User: The target is the DNA polymerase beta domain protein region from Pseudanabaena.

Target sequence: MKPLTIEIPESLQQKLIEIANQSNVTVESFILGILDRAAEVPNHSIGTPLKTLIEIQNILTELKPELTDKYHVNQLGIFGSYARGDYNSASDIDILVEYAQKPSLFDLIELQQYLSDRLQMKVDLVTKDGLKPQIKEKILAEVIYL

Starting minibinder: SERALRILREFMRRLRDAALEGRISEEEFRRRMDEQFERILRENPDISEQEFFRLLYDNRGALRFIEEIVRILRQ

Computed backbone of the complex, before any changes:
């Protein structure tokens, strides 16, 4: 199969190099990650961009009244790759949740499905009380509360 | 790990048995789920609640079973 070759204007090359360096990856890996997201068409969503951290924050903030009222959520935060800024098209979004009272197993399943549907992303839901002591301090240091 | 998967399989067996004990309400099924969840964690103290929930949620067969039961019971 023939390789595809494109020329990238030098000003854009410099921008891509700077961004890749800030993320501690090669510029080639960064570009291929962008192209991989752009080429993904599993659900006829051609050209749909990856949601940014800010877009996810806005969606979750809009949902907070329902999360409090229906799902009894006391506090919500984003951690992991999205909080650190090193996510890609395959990344789950890690969401830290606090409940006012201990949630049932079904409450956790239902909330995780609800958030996944509203974000159109795989959500990895984590309760604050469910964190192992060894990693809790690291997670709480990076979490972005809403 | 192989041990965590064995624990999940046992949990699902118990949940399946709990769902088959007759006609039950959604509320009763939720209570039985919670009872089995707490029981399996008590029997396996080396697995945290969060680790087991992640195992459960990442298992598509387990989630499909629970979703199907709840869907039927909500009618």
């Amino acid at each position: 199969m023939k390789p595809l070759t494109i020329e990238i204007p030098e000003s854009l090359q410099q921008k891509l190099i700077e961004i890749a360096n800030q993320s501690n990856v090669t510029v080639e890996s960064f570009i291929l990650g962008i192209l991989d997201r752009a080429a993904e068409v599993p659900n006829h969503s051609i050209g749909t961009p990856l949601k940014t951290l800010i877009e996810i924050q806005n969606i979750l903030t809009e949902l907070k009244p329902e999360l409090t009222d229906k799902y009894h959520v006391n506090q919500l935060g984003i951690f992991g790759s999205y909080a650190r800024g090193d996510y890609n098209s395959a990344s789950d979004i890690d969401i830290l949740v606090e409940y006012a009272q201990k949630p049932s197993l079904f409450d956790l399943i239902e909330l995780q499905q609800y958030l996944s549907d509203r974000l159109q992303m795989k959500v990895d839901l984590v309760t604050k009380d469910g964190l192992k002591p060894q990693i809790k301090e690291k997670i709480l240091a990076e979490v972005i509360y809403l | 790990s192989e041990r965590a998967l064995r624990i999940l399989r046992e949990f699902m067996r118990r949940l399946r048995d709990a769902a088959l004990e007759g006609r039950i309400s959604e509320e009763e099924f939720r209570r039985r789920m919670d009872e089995q969840f707490e029981r399996i964690l008590r029997e396996n103290p080396d697995i945290s609640e969060q680790e087991f929930f992640r195992l459960l949620y990442d298992n598509r067969g387990a989630l499909r079973f629970i979703e199907e039961i709840v869907r039927i019971l909500r009618q």

Reply: The structures and effects described here come from a prediction model and may not reflect real binding.

User: The binder's Asp34, in helix 2, rests against the target's Ser104 and hydrogen-bonds to the backbone of its Leu105. Rate methionine in place of Asp34 as positive, negative, or null for predicted affinity.

Reply: Strongly negative, most likely. The mutant has no reliable pose, so the starting design remains the template. Methionine probably cannot replace aspartate's backbone hydrogen bond.

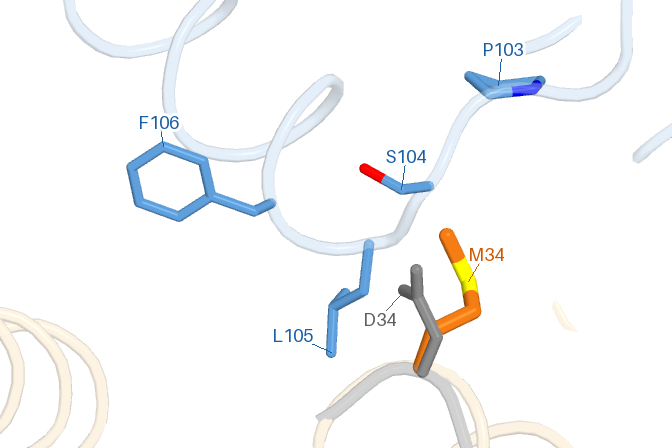
Methionine (orange) in place of Asp34 (gray), overlaid on the template's pose near the target's Ser104 and Leu105 (blue). These views use one predicted model apiece and draw its polar contacts as dashes; some don't hold up in repeat predictions, and the text doesn't count them.

User: Take tryptophan in place of Phe11, glutamate in place of Asp34, and phenylalanine in place of Leu56. Phe11 grazes the target's Leu105, while Leu56 packs against it and Asp34 bonds to its backbone. Does this improve predicted binding, or is it a liability?

Reply: It's a major predicted liability, with no dependable pose. Larger side chains may crowd the target's Leu105, though their separate effects are unknown.

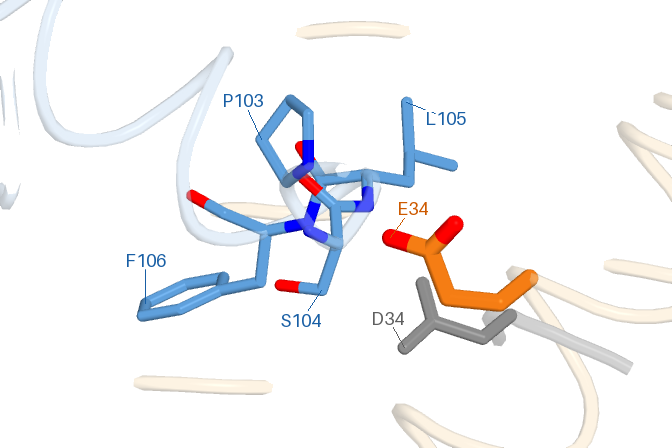
Glutamate in place of Asp34, overlaid on the template's pose near the target's Ser104 and Leu105.

User: The binder's Gln50, in helix 3, touches the target's Val126. How would you describe the impact of asparagine in its place?

Reply: Positive, most likely, and this becomes the template. Asn50 keeps that contact and hydrogen-bonds to the target's Thr127 side chain and the backbone of Thr127 and Gly130. The shorter amide seems to fit these polar groups better. The binder's Tyr57 also gains hydrogen bonds to the target's Asp124 and Leu125 backbone.

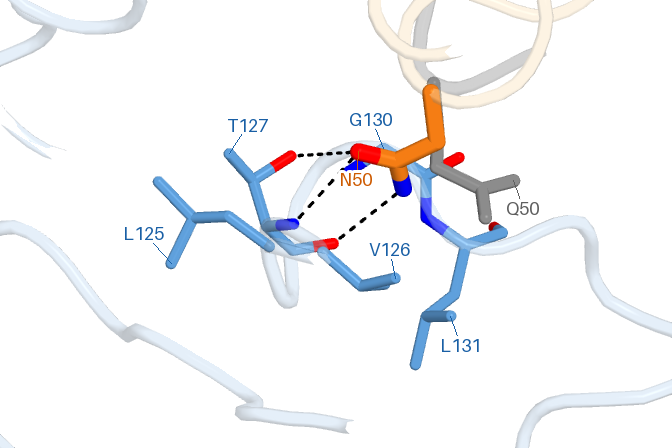
Asparagine in place of Gln50, near the target's Val126, Thr127 and Gly130.

User: Consider glutamate in place of Met33, phenylalanine in place of Tyr57, and methionine in place of Leu63. On the target, Met33 touches Leu105 and Phe106, Tyr57 makes those hydrogen bonds, and Leu63 touches Ile109. Does this mutant lose affinity?

Reply: Yes, a large loss is predicted, and its placement is uncertain. Putting charge against a hydrophobic patch or removing the tyrosine hydroxyl could each hurt, as could reshaping position 63.

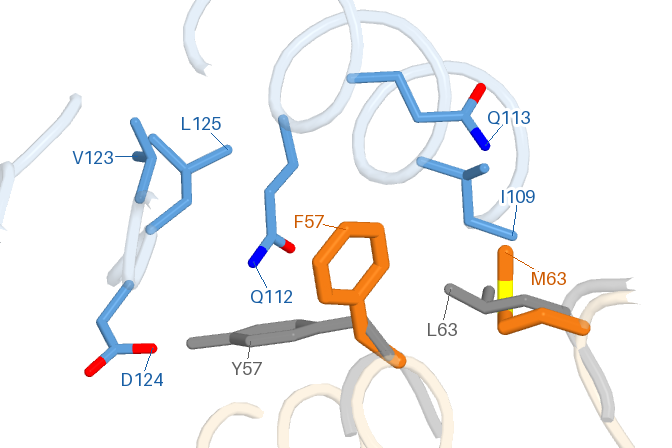
Phenylalanine in place of Tyr57 and methionine in place of Leu63, near the target's Ile109, Gln112 and Asp124.

User: The binder's Arg30 touches the target's Phe106 and pairs with its Asp107, while Asn50 bonds to its Thr127 and Gly130. Rate lysine in place of Arg30 with valine in place of Asn50.

Reply: Negative, most likely. Lys30 keeps the packing but loses the salt bridge, and Val50 touches only the target's Val126. The lost polar contacts at either position could be responsible.

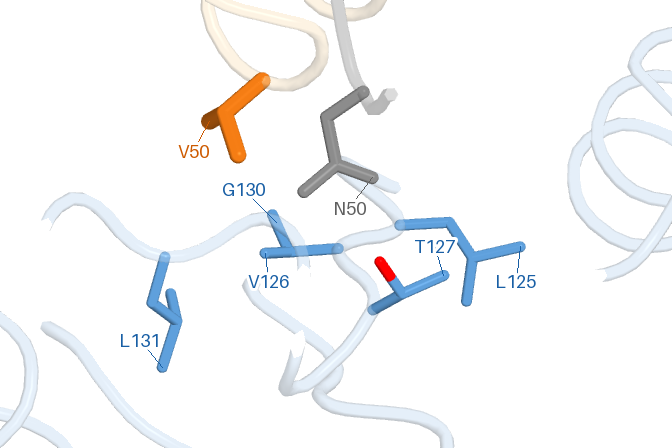
Valine in place of Asn50, near the target's Val126, Thr127 and Gly130.

User: Do phenylalanine in place of Met33 and glutamate in place of Asp46 help, or are they a liability? Met33 lies against the target's Leu105 and Phe106, and Asp46, in a loop, brushes its Lys132.

Reply: They're a serious predicted liability, leaving no trustworthy pose. A rigid ring may fit poorly where methionine can bend, but the loop change could contribute.

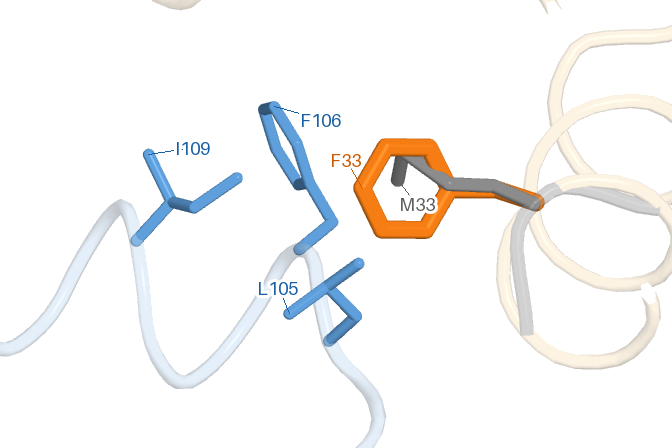
Phenylalanine in place of Met33, overlaid on the template's pose near the target's Leu105 and Phe106.

User: How would you describe the impact of tryptophan alone in place of Met33, against that same target pair?

Reply: Strongly negative, most likely, with no well-defined complex. Together with the glutamate and phenylalanine mutants, this suggests the position suits a slim, flexible hydrophobic side chain.

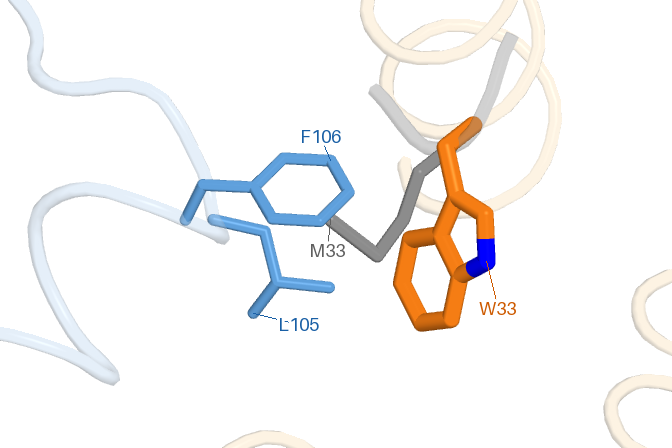
Tryptophan in place of Met33, near the target's Leu105 and Phe106.

User: Take tyrosine in place of Asp46, glutamate in place of Asn50, and histidine in place of Arg54. On the target, Asp46 skims Lys132, Asn50 bonds to Thr127 and Gly130, and Arg54 pairs with Asp92 and Asp124. Is affinity lost?

Reply: Yes, the predicted loss is large and the pose unreliable. Glutamate lacks asparagine's hydrogen-bond donor, and histidine is shorter than arginine and mostly uncharged. Either might matter, as might the tyrosine.

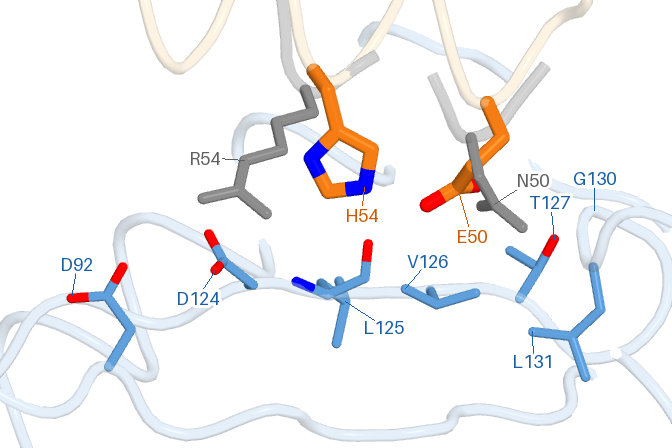
Glutamate in place of Asn50 and histidine in place of Arg54, near the target's Asp92, Asp124 and Thr127.

User: The binder's Ser48 touches the target's Lys132, and Glu49 pairs with its Lys102. Rate proline in place of Ser48 with aspartate in place of Glu49.

Reply: Strongly negative, most likely, with no clear docking position. Proline may disturb the turn into helix 3, though the shorter acid's effect can't be separated.

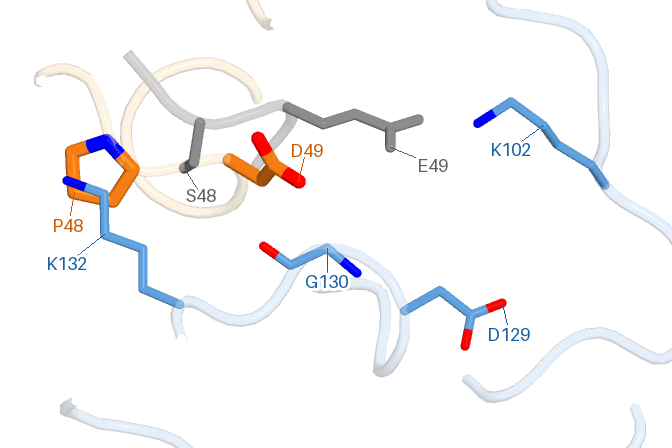
Proline in place of Ser48 and aspartate in place of Glu49, overlaid on the template's pose near the target's Lys102 and Lys132.

User: Does glutamine in place of Glu49, the partner of the target's Lys102, improve binding, or is it a liability?

Reply: It's a predicted liability. Gln49 trades the salt bridge for packing on the target's Leu108 and hydrogen bonds to its Thr127 and Pro103 backbone. However, the binder's Ser48, Phe53 and Leu56 lose packing contacts, so a shifted fit may outweigh the new bonds.

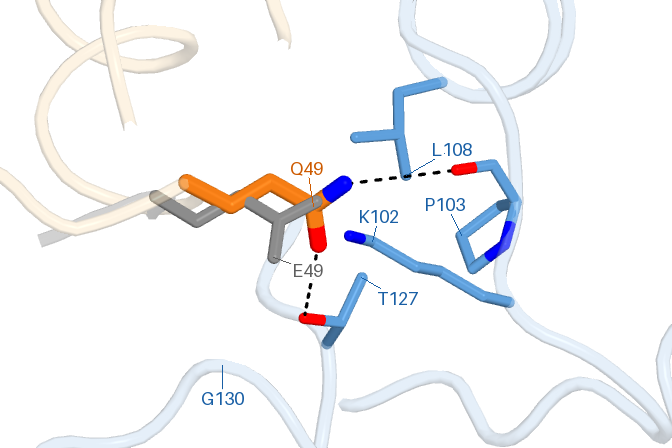
Glutamine in place of Glu49, near the target's Lys102, Pro103, Leu108 and Thr127.

User: How would you describe the impact of methionine in place of Phe11 with tyrosine in place of Ser48? The old residues touch the target's Leu105 and Lys132, respectively.

Reply: Strongly negative, most likely, and no convincing pose emerges. Tyrosine may be too bulky for the loop, or losing the ring at position 11 may loosen the binder's core.

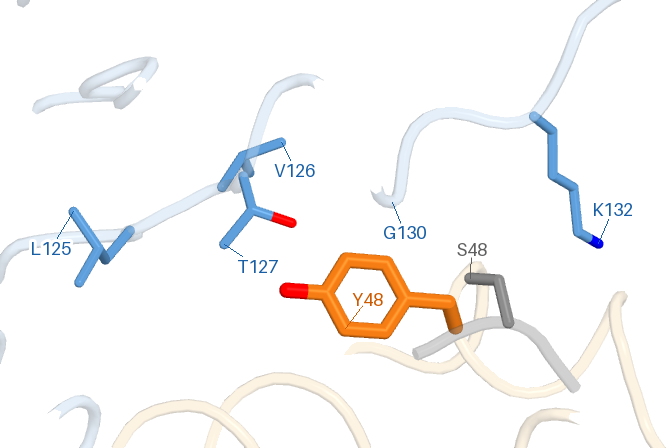
Tyrosine in place of Ser48, overlaid on the template's pose near the target's Gly130 and Lys132.

User: The binder's Phe37 touches the target's Leu105, and Glu67, in helix 4, hydrogen-bonds to its Gln113. Does a mutant with tryptophan in place of Phe37 and glutamine in place of Glu67 lose affinity?

Reply: No, it gains predicted affinity and becomes the template. Trp37 reaches the target's Leu108 as well as Leu105, while Gln67 only grazes its Ile109 and Gln113. Wider hydrophobic coverage is plausible as a reason, though the changes come together.

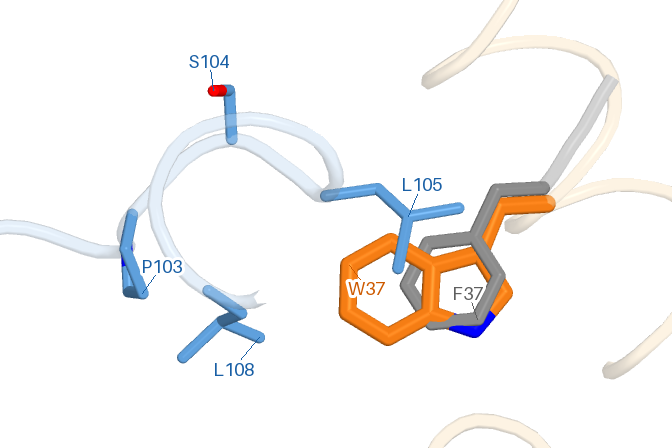
Tryptophan in place of Phe37, near the target's Leu105 and Leu108.

User: Rate isoleucine in place of Leu56, which packs against the target's Leu105 and Ile109.

Reply: Positive, most likely, and it joins the template. Ile56 keeps only the Leu105 contact, but the binder's Tyr57 now touches the target's Ile109 and hydrogen-bonds to its Gln113. The different branching may let the tyrosine settle better.

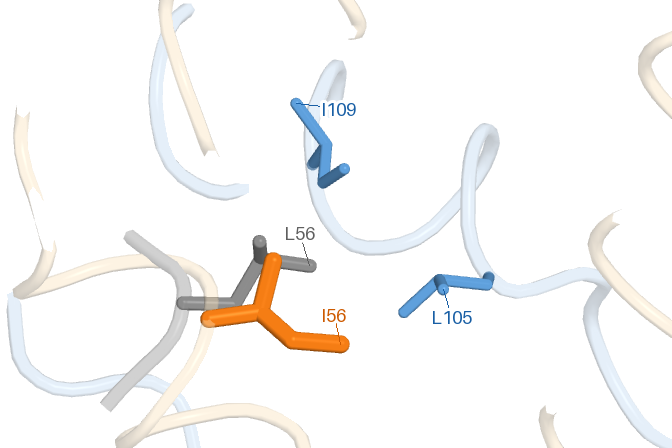
Isoleucine in place of Leu56, near the target's Leu105 and Ile109.

User: Trp37 covers the target's Leu105 and Leu108. Does phenylalanine back in its place improve binding, or is it a liability?

Reply: It's a large predicted liability here. Phe37 no longer reaches Leu108, and the binder's Phe11 and Met33 lose contact with Leu105. In this template, the larger ring appears to hold that cluster together.

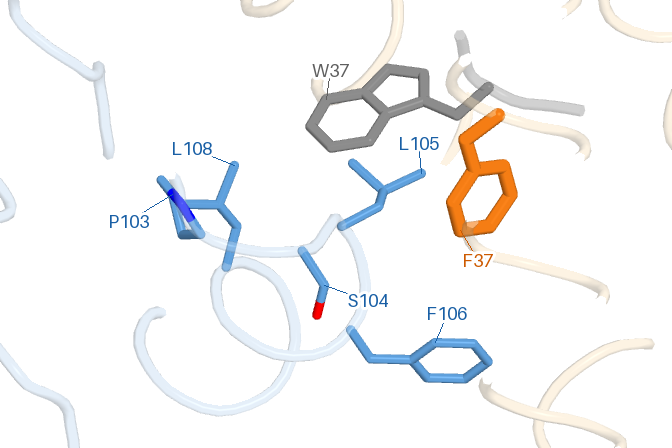
Phenylalanine in place of Trp37, near the target's Leu105 and Leu108.

User: How would you describe the impact of methionine alone in place of Leu63, which rests on the target's Ile109?

Reply: Strongly negative, most likely. Met63 still touches Ile109, but the binder's Gln67 no longer does, and Tyr57 loses its bond to the target's Gln113 backbone. Leucine's shape may support its neighbors, though the contacts hardly explain so large a drop.

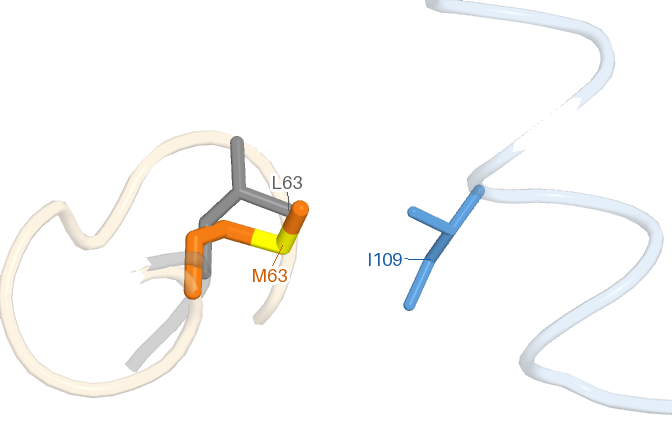
Methionine in place of Leu63, near the target's Ile109.

User: Consider glutamate in place of each of Arg13, Gln36 and Gln67. Only Gln67 steadily touches the target, at Ile109. Does this mutant lose affinity?

Reply: Yes, a loss is predicted. Glu67 hydrogen-bonds to the target's Gln113, while the binder's Tyr57 loses its bonds there. They may compete for that partner, but the other changes could matter too.

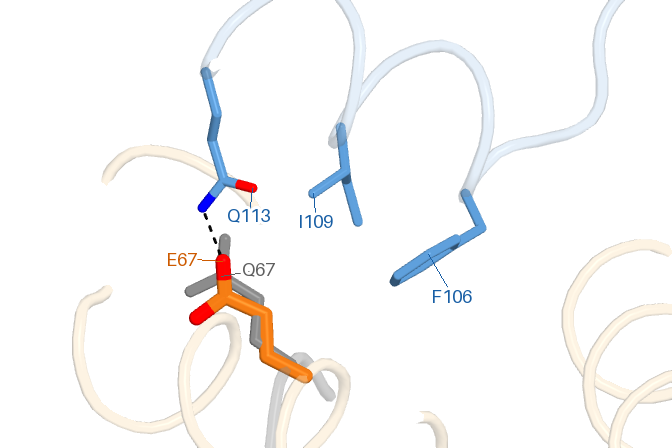
Glutamate in place of Gln67, near the target's Ile109 and Gln113.

User: Rate glutamate alone in place of Arg13, which sits in helix 1 without steady target contact.

Reply: Null, most likely, so the template stays. Glu13 makes no lasting contact either. That points to position 36 or 67 for the previous loss.

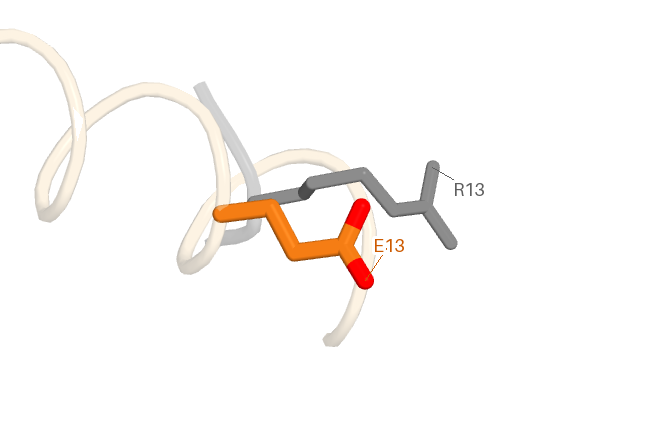
Glutamate in place of Arg13, with no target residue close enough to show.

User: Take phenylalanine in place of Trp37, proline in place of Glu49, and valine in place of Ile69. On the target, Trp37 covers Leu105 and Leu108, Glu49 pairs with Lys102, and Ile69 has no steady partner. Is this an improvement or a liability?

Reply: It improves predicted binding and becomes the template. Phe37 touches only Leu105, Pro49 rests on the target's Gly130, and the binder's Glu38 takes over the Lys102 salt bridge. Val69 stays out of contact. Since phenylalanine alone fares badly, the gain presumably depends on its companions, perhaps proline steadying the start of helix 3.

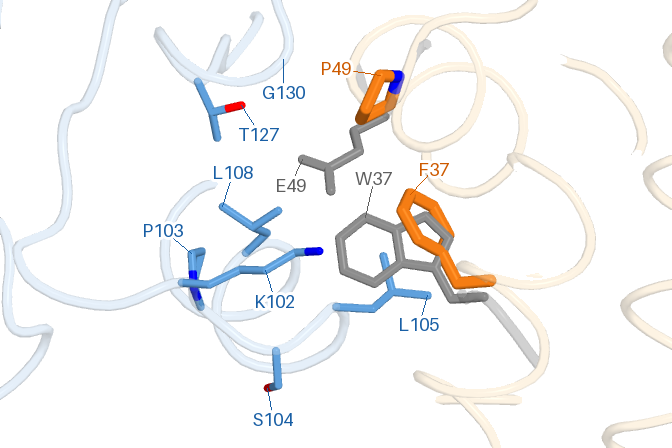
Phenylalanine in place of Trp37 and proline in place of Glu49, near the target's Lys102, Leu105 and Gly130.

User: How would you describe the impact of tyrosine in place of Arg30 with glutamine in place of Glu38? Arg30 engages the target's Ser104, Phe106 and Asp107, and Glu38 pairs with its Lys102.

Reply: Negative, most likely. Tyr30 keeps only the Phe106 packing, and Gln38 just brushes Lys102. The binder's Arg74 also parts from the target's Glu110. The lost salt bridges are the probable cost.

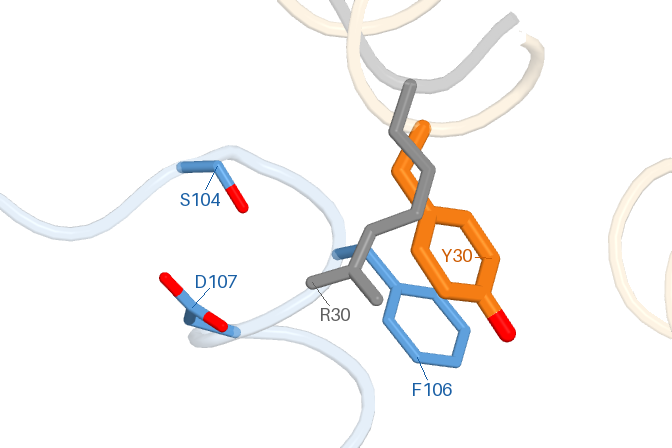
Tyrosine in place of Arg30, near the target's Ser104, Phe106 and Asp107.

User: Which design comes out best?

Reply: The one that carries forward Pro49, Asn50, Ile56, Gln67 and Val69, with Phe37 restored. It is predicted to bind far better than the start, with a confidently modelled interface.

Final sequence: SERALRILREFMRRLRDAALEGRISEEEFRRRMDEQFERILRENPDISPNEFFRLIYDNRGALRFIQEVVRILRQ

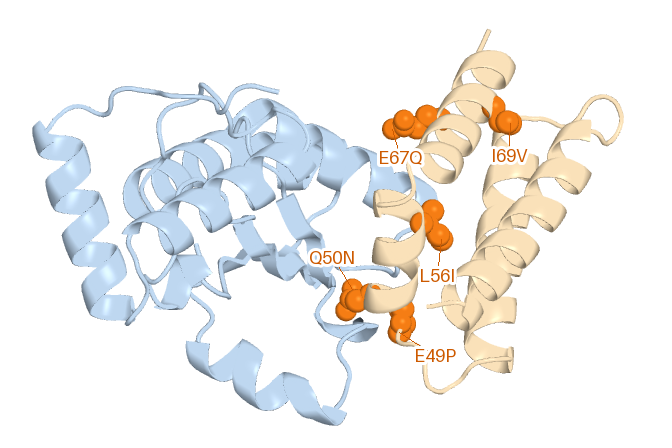
The final complex, with the target pale blue, the binder pale orange, and side chains that differ from the start as orange spheres.

User: What does this target want from a binder?

Reply: The predictions favor closely fitted hydrophobic cover for the target's Leu105, Phe106, Leu108 and Ile109. The binder supplies it through flexible Met33, aromatic Phe37, Phe53 and Tyr57, and branched Leu63, Ile66 and Val70. Isoleucine is favored at 56, while the best ring size at 37 depends on the other changes.

Around that patch, they favor short polar side chains that reach the target's backbone: Asp34 for Leu105, and Asn50 for Thr127 and Gly130. The binder's Arg30, Glu38, Glu51, Arg54 and Arg74 supply opposite charges for the target's Asp107, Lys102, Lys132, Asp124 and Glu110, respectively.

They disfavor tryptophan at binder position 33, methionine at 34 or 63, and glutamine at 49. Less certainly, since these appear only in combinations, avoid charge at 33, replacing Ser48 or Asn50, and removing the arginines at 30 and 54.